# Reading the interface between a minibinder and a Rhizobium response regulator

The surface this binder covers is one helix of a two-component response regulator protein from Rhizobium, together with a neighboring strand and loops. The helix exposes aromatic and aliphatic side chains and ends in acidic ones. The 72-residue minibinder meets it with two helices and a C-terminal loop.

Target sequence: MQRPFSFAGRFYLIVEDEYLAASSMVMALEDAGAEVAGPVSNVAGALKLVSERASKFEAAILDINLRGTMAHPAAERLAEEGIPFVVVTGYDCGSVPEPFSMMPCLNKPCDEQELLTVLAGLPVRRRPGLHRSI

Starting binder sequence: SEAQREFLAVRARHGELFGRARAASKRDRALRDALWAEMRVLSTRLEELMDEIKEEEARFGGGFRAQLPPFN

Structure prediction before any mutation:
Amino acid sequence: MQRPFSFAGRFYLIVEDEYLAASSMVMALEDAGAEVAGPVSNVAGALKLVSERASKFEAAILDINLRGTMAHPAAERLAEEGIPFVVVTGYDCGSVPEPFSMMPCLNKPCDEQELLTVLAGLPVRRRPGLHRSI
Amino acid sequence: SEAQREFLAVRARHGELFGRARAASKRDRALRDALWAEMRVLSTRLEELMDEIKEEEARFGGGFRAQLPPFN
Repeated sequence: MQRPFSFAGRFYLIVEDEYLAASSMVMALEDAGAEVAGPVSNVAGALKLVSERASKFEAAILDINLRGTMAHPAAERLAEEGIPFVVVTGYDCGSVPEPFSMMPCLNKPCDEQELLTVLAGLPVRRRPGLHRSI
Repeated sequence: SEAQREFLAVRARHGELFGRARAASKRDRALRDALWAEMRVLSTRLEELMDEIKEEEARFGGGFRAQLPPFN
């Protein structure tokens, strides 16, 4: 059964500092045909990639705890650029703080199929008119 | 410990395969898929070894997990 959504040619940002989690998400997305920026392990790396490539990103996967640092600045920047994102957390998704509690959420460890299903269900790309150049 | 040494060796191999699989992904899907399949086996082994290490640390002390480098 082919999914109606296709990851082929879509570009994703992964912000995750745990090795097995990051590598698993990359494998799942690239196996589905997507391209992945990063993974990056900290907020500064995420902000740099967004600054360089905002118009390219279909969506992001954002771990809200990056070695004890909350990912609020990255989430704020993604929202400013109109890039939808999925929150990943080792906590209960029901207990995530307010800006993240409004986003789709996955518990770690992330199931690969669940990750792909959530990403495929994110809002239609209604970003400011740039992605047509692909 | 033996579990710690094996963990480090398996993690290193997993990282090597990860780099190779990403380099192959556009040009050789069969190679990429084979590398990812092996990586899943290694991931399972890493999880088993981490469970063993957690048990060792609960009984004998140690900070192996805190000493692991972060991704990037």

All structures and outcomes here are computed predictions, untested in the laboratory. Each mutant is made from the best design so far and compared with it.

## The binder's second helix and its neighbors

Q: What does R40V+L46F do in the binder's second helix?

A: The modelled interaction gets weaker. Binder Arg40 lies against target Met27 and forms a salt bridge with target Glu112, while binder Leu46 touches target Leu20. Valine cannot pair with a charge and phenylalanine needs more room, but the mutant has no reliable pose to show which matters.

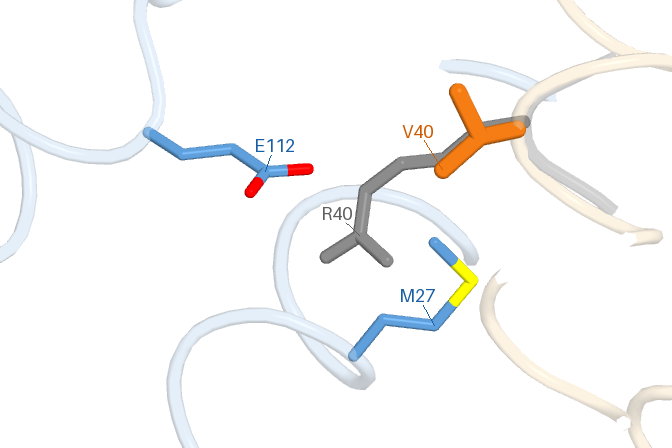
R40V, overlaid on the earlier pose near target Met27 and Glu112, with the old side chain gray, the new one orange and target residues blue. The close-ups each come from a single predicted structure, whose polar contacts are dashed; the description keeps to bonds found in a majority of the models.

Q: How does R32K+L46E+F71Y fare?

A: It is predicted to impair binding. Binder Arg32 bonds to target Asp31 and the backbone of Glu30, and binder Phe71 nestles among target Asp17, Tyr19, Ala22 and Pro39. Both changes there are conservative, whereas L46E would put a charge beside the target's nonpolar Leu20. That is a plausible cost, though the new contacts are uncertain.

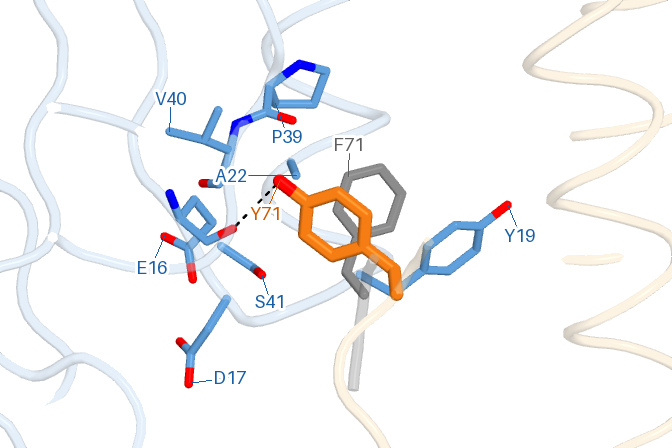
F71Y among target residues including Asp17, Tyr19, Ala22, Pro39 and Ser41.

Q: What about R11K+L46S?

A: The calculation disfavors it. Binder Arg11 rests on target Tyr19, next to the target Leu20 that binder Leu46 covers. The shorter replacements may bury less of this patch, although the mutant cannot be placed with confidence.

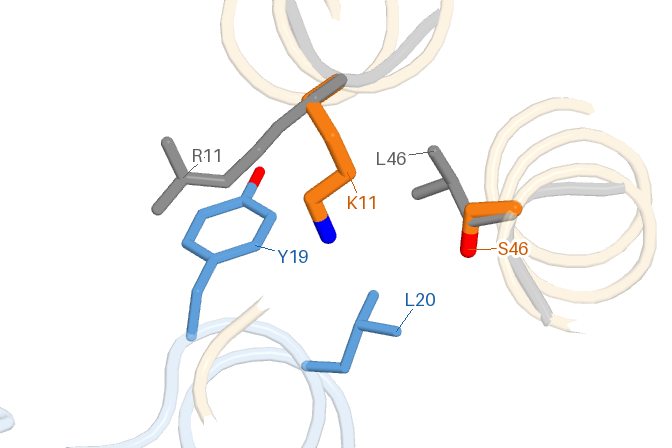
R11K+L46S, overlaid on the earlier pose beside target Tyr19 and Leu20.

## Along the target helix

Q: What follows from R11F+R22H in the binder's first helix?

A: This mutant is predicted to bind more weakly. Binder Arg22 lies across target Val26, pairs with Glu30 and hydrogen-bonds to the target backbone at Val36 and Gly38. Histidine, short and mostly neutral, probably cannot do all that. Without a dependable pose, how binder Phe11 meets target Tyr19 is unknown.

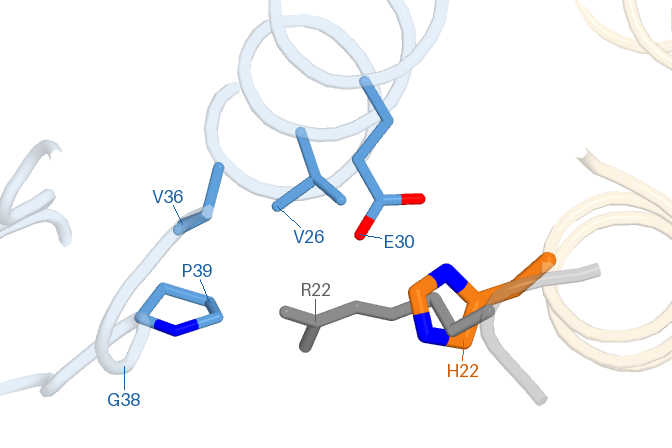
R22H with target Val26, Glu30, Val36, Gly38 and Pro39.

Q: How does H14M+S25D compare?

A: Predicted binding is about the same, and the starting design stays. Binder His14 touches and hydrogen-bonds to target Tyr19, while binder Ser25 only grazes target Glu30. Losing a polar ring and bringing two acids together might seem costly, so these contacts do not explain the result, and the new ones are unresolved.

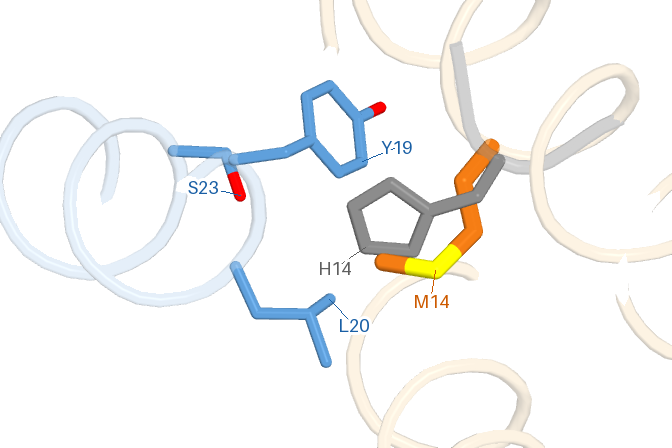
H14M, overlaid on the earlier pose near target Tyr19, Leu20 and Ser23.

Q: What happens with F18V+S25N?

A: The modelled interaction weakens. The ring of binder Phe18 covers target Ser23 and Val26, a span that valine probably cannot match. No trustworthy pose emerges, and the change to Asn25, near target Glu30, may also contribute.

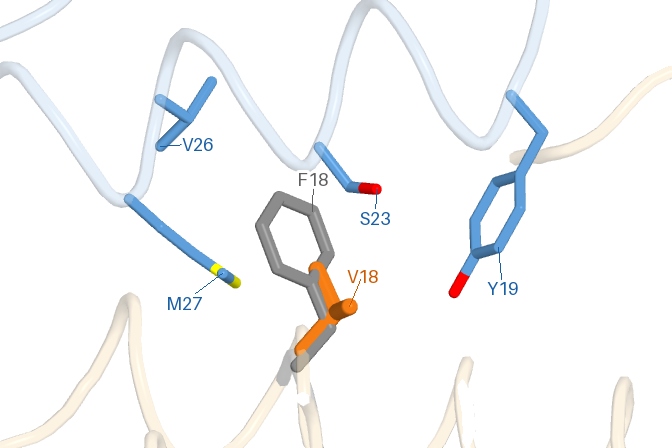
F18V, overlaid on the earlier pose against target Tyr19, Ser23, Val26 and Met27.

Q: And with F18V+R22K+R40K?

A: These changes are predicted to impair binding. The lysines keep the charges that pair with target Glu30 and Glu112, but lack arginine's broad, flat hydrogen-bonding group. The pose is uncertain, and the missing ring of binder Phe18 could equally be responsible.

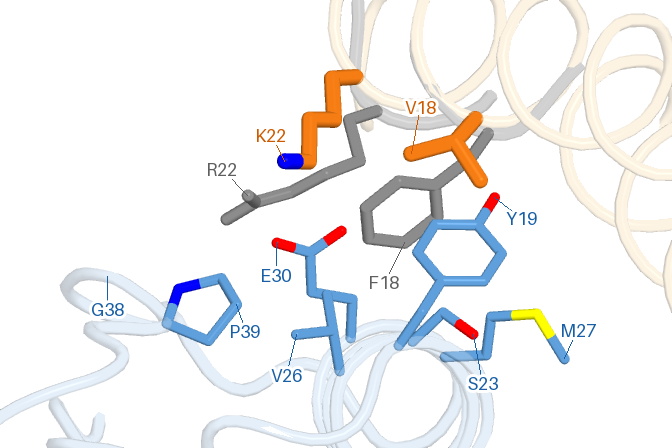
R22K+F18V, overlaid on the earlier pose near target residues including Ser23, Val26 and Glu30.

Q: Where does R22L+R40M+P70Q lead?

A: It is disfavored by the calculation. Leucine and methionine cannot form the arginines' salt bridges, and glutamine replaces the rigid binder Pro70 that leans on target Arg67. Lost charge pairing is a reasonable inference, though there is no secure pose to check it against.

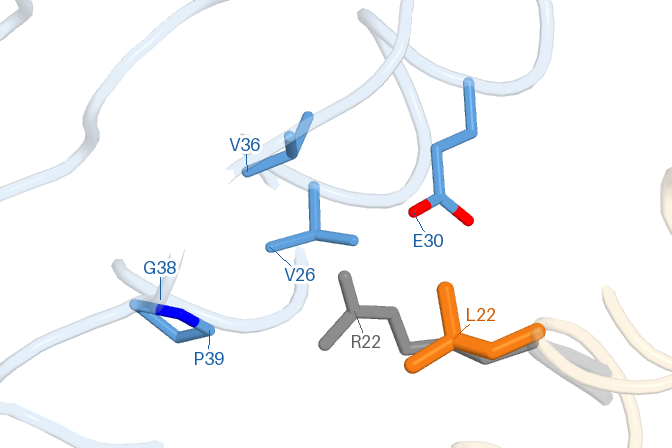
R22L, overlaid on the earlier pose by target Val26, Glu30, Val36, Gly38 and Pro39.

## The nonpolar patch from target Tyr19 to Met27

Q: What is the effect of M39F+S43Y+L46W?

A: Weaker binding is predicted. Along the binder's second helix, Met39 contacts target Met27, Ser43 just brushes target Leu20, and Leu46 sits against that same leucine. Three aromatic rings may crowd this face, but where they settle is unclear.

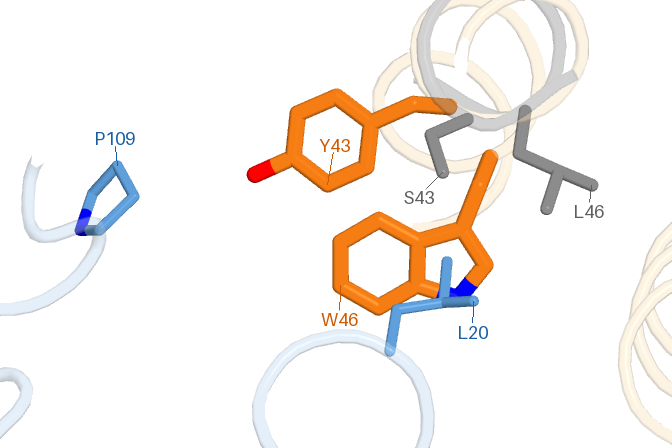
L46W+S43Y with target Leu20 and Pro109.

Q: How does F18S+P69E turn out?

A: The modelled interaction gets weaker. Serine offers little to replace the ring of binder Phe18 over target Ser23 and Val26. Binder Pro69 skims target Arg67, so a glutamate might attract it, but no reliable pose supports that pairing.

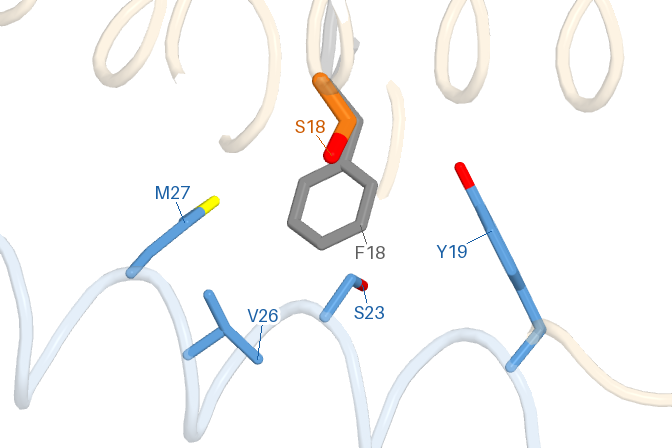
F18S, overlaid on the earlier pose against target Tyr19, Ser23, Val26 and Met27.

Q: What does R11L+G15I do?

A: It is predicted to bind more tightly and becomes the best design so far. Binder Leu11 reaches target Leu20 as well as Tyr19. Binder Gly15 offers Tyr19 only a backbone hydrogen bond, whereas Ile15 lays a side chain against it. Binder Phe18 also gains contact with that tyrosine, while Phe71 loses touch with target Ala22. Fuller burial of the tyrosine ring probably explains the gain.

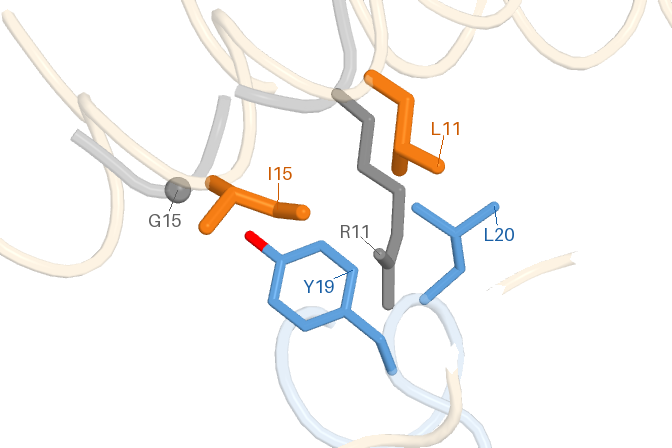
R11L+G15I beside target Tyr19 and Leu20.

## The acidic end of the target helix and the interface rim

Q: With Leu11 and Ile15 in the binder, what comes of S25L+W36K+E47H?

A: The modelled interaction gets much stronger, and all three changes carry forward. Binder Trp36 lies over target Met27, Glu30 and Asp31; Lys36 keeps the Met27 contact and adds a salt bridge to Asp31. Lysine's hydrocarbon stem and charged tip seem well suited to this border between nonpolar and acidic surface. Binder Leu25 presses on target Glu30, which serine hardly reaches, and His47 grazes target Leu20, where glutamate has no lasting contact.

Binder Phe18, Ala21 and Arg32 also close around target Met27, and binder Asp33 no longer sits near the like-charged target Asp31, although binder Arg22 loses its bond to target Gly38. No single change can claim the credit.

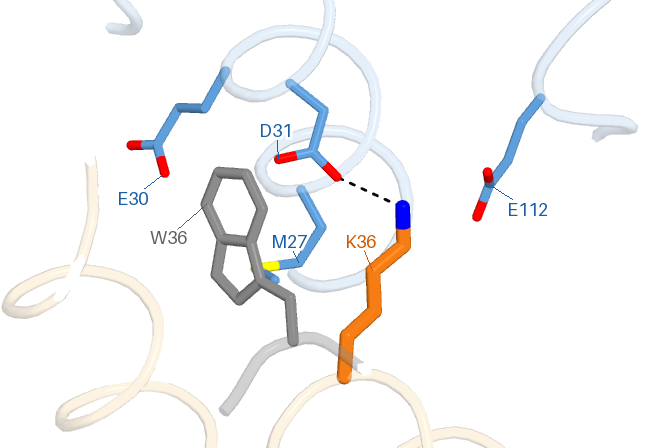
W36K with target Met27, Glu30, Asp31 and Glu112.

Q: What does the calculation make of F7Y+D51A?

A: Predicted binding is essentially unchanged, and neither change is kept. Neither binder position makes steady contact with the target before or after, which fits the result.

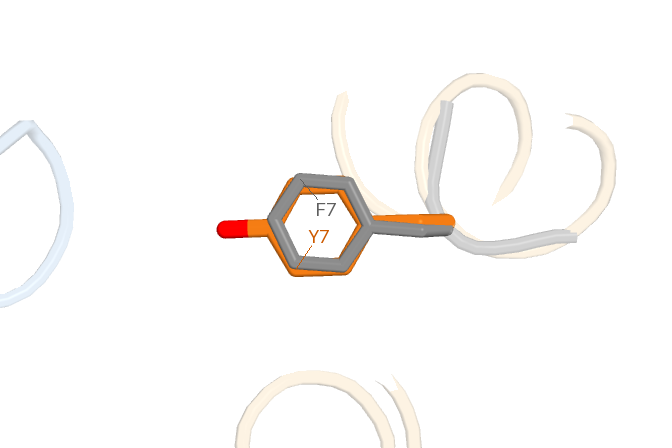
F7Y, with no target residue close enough to draw.

Q: How does R22N+M39R fare?

A: It is predicted to bind far more weakly. Asparagine lacks the reach and charge that binder Arg22 uses at target Val26 and Glu30, and M39R puts a charge where methionine meets target Met27. Either could hurt, and the mutant finds no convincing pose.

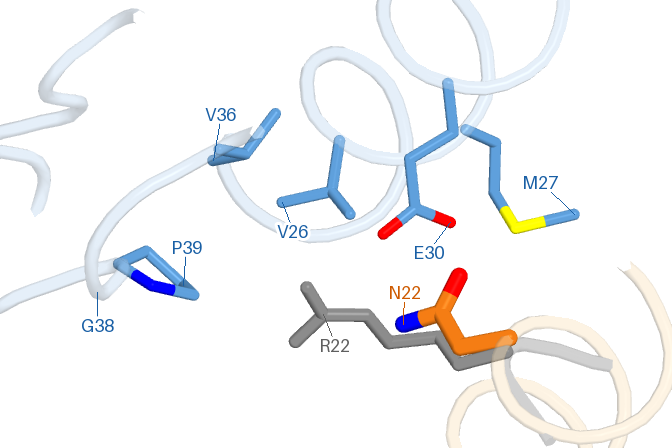
R22N, overlaid on the earlier pose near target residues including Val26, Met27 and Glu30.

Q: What about A21L+H47N?

A: The calculation strongly disfavors it. Binder Leu21 touches target Met27 as alanine does, and Asn47, like histidine, only brushes target Leu20. The losses appear elsewhere: binder Leu25 leaves target Glu30, and binder Arg32 loses both target Met27 and its salt bridge to Asp31. The larger leucine may wedge these neighbors away.

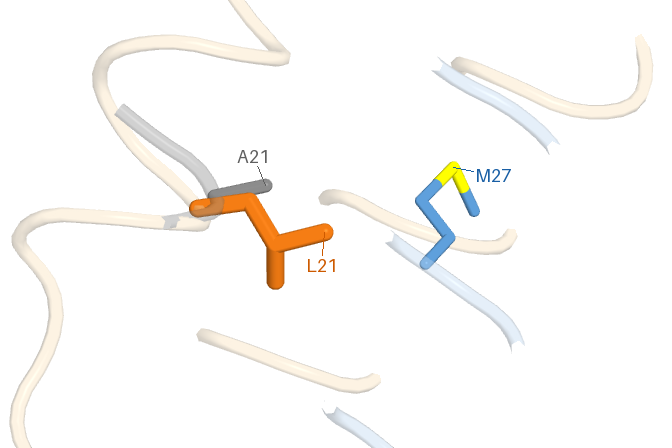
A21L against target Met27.

## Both ends of the target helix and the adjoining backbone

Q: What results from L11R+D33R?

A: The pair is predicted to improve binding and is kept. Direct contacts do not explain why: binder Arg11 touches target Tyr19 less than leucine does, and position 33 has no steady contact either way. Elsewhere, binder Arg22 gains hydrogen bonds to the backbone of target Val36 and Gly38, and the backbone of binder Leu68 bonds to target Arg67. Reversing the charge at binder position 33 may also suit the acidic end of the target helix from a distance.

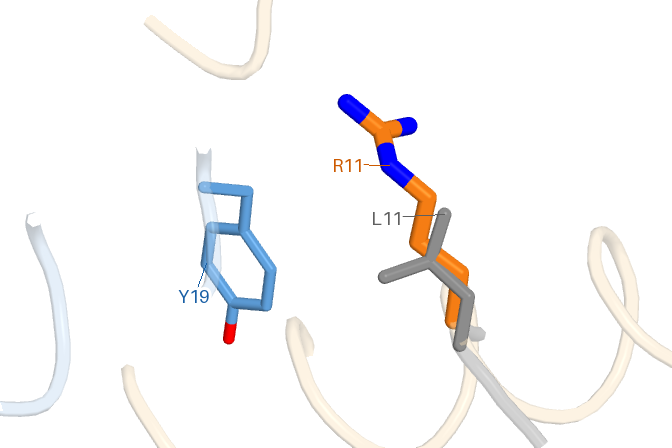
L11R beside target Tyr19.

Q: How does R22M+L25N compare?

A: The modelled interaction becomes much weaker. Binder Met22 still lies on target Val26 and Glu30 but makes neither arginine's salt bridge nor its backbone bonds, and Asn25 gives up leucine's contact with Glu30. Binder Arg32 also loses target Met27, while binder Arg11 and Pro70 settle against target Tyr19 and Arg67, respectively. Packing alone seems insufficient at position 22, though L25N may share the cost.

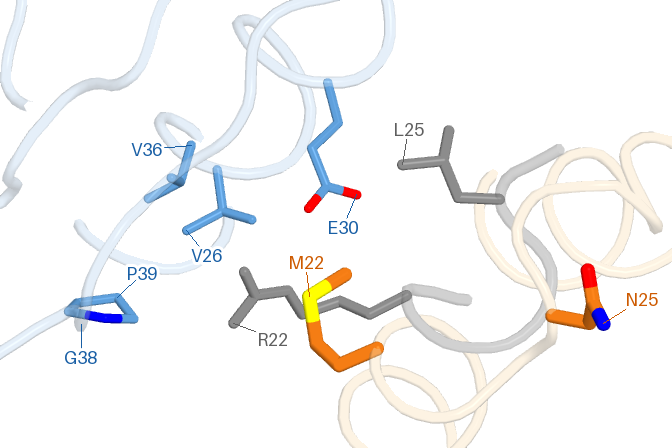
R22M+L25N with target Val26, Glu30, Val36, Gly38 and Pro39.

## The whole interface

The best design overall carries G15I+S25L+D33R+W36K+E47H, with position 11 back at its original arginine. It has a confidently modelled interface and is predicted to bind far more tightly than the start.

Final binder sequence: SEAQREFLAVRARHIELFGRARAALKRDRALRRALKAEMRVLSTRLHELMDEIKEEEARFGGGFRAQLPPFN

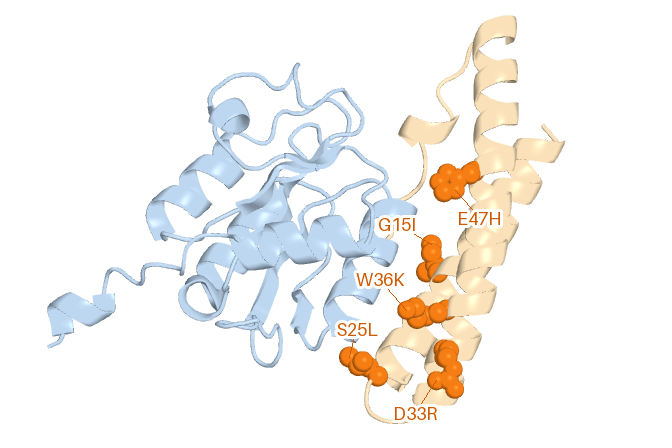
The final complex, with the target pale blue, the binder pale orange and side chains that differ from the start as orange spheres.

Because every mutant combines changes, preferences at single positions are inferences. Over target Tyr19, Leu20, Val26 and Met27, the predictions favor a closely fitted, mostly nonpolar cover. Binder His14, Ile15, Phe18 and Phe71 surround the tyrosine, Leu46 meets the leucine, and Phe18, Met39 and a small Ala21 meet the methionine. Binder position 11 need not be nonpolar.

At target Glu30 and Asp31, the predictions favor long, positively charged side chains at binder positions 22, 32 and 36, with leucine alongside at 25. Arginine looks especially suitable at 22, where it combines packing, charge pairing and hydrogen bonds to the target backbone.

The binder changes to avoid are those found in mutants the calculation disfavors, notably replacing Arg22, Met39, Arg40 or Leu46, shrinking Phe18, enlarging Ala21, and loading the second helix with aromatic rings.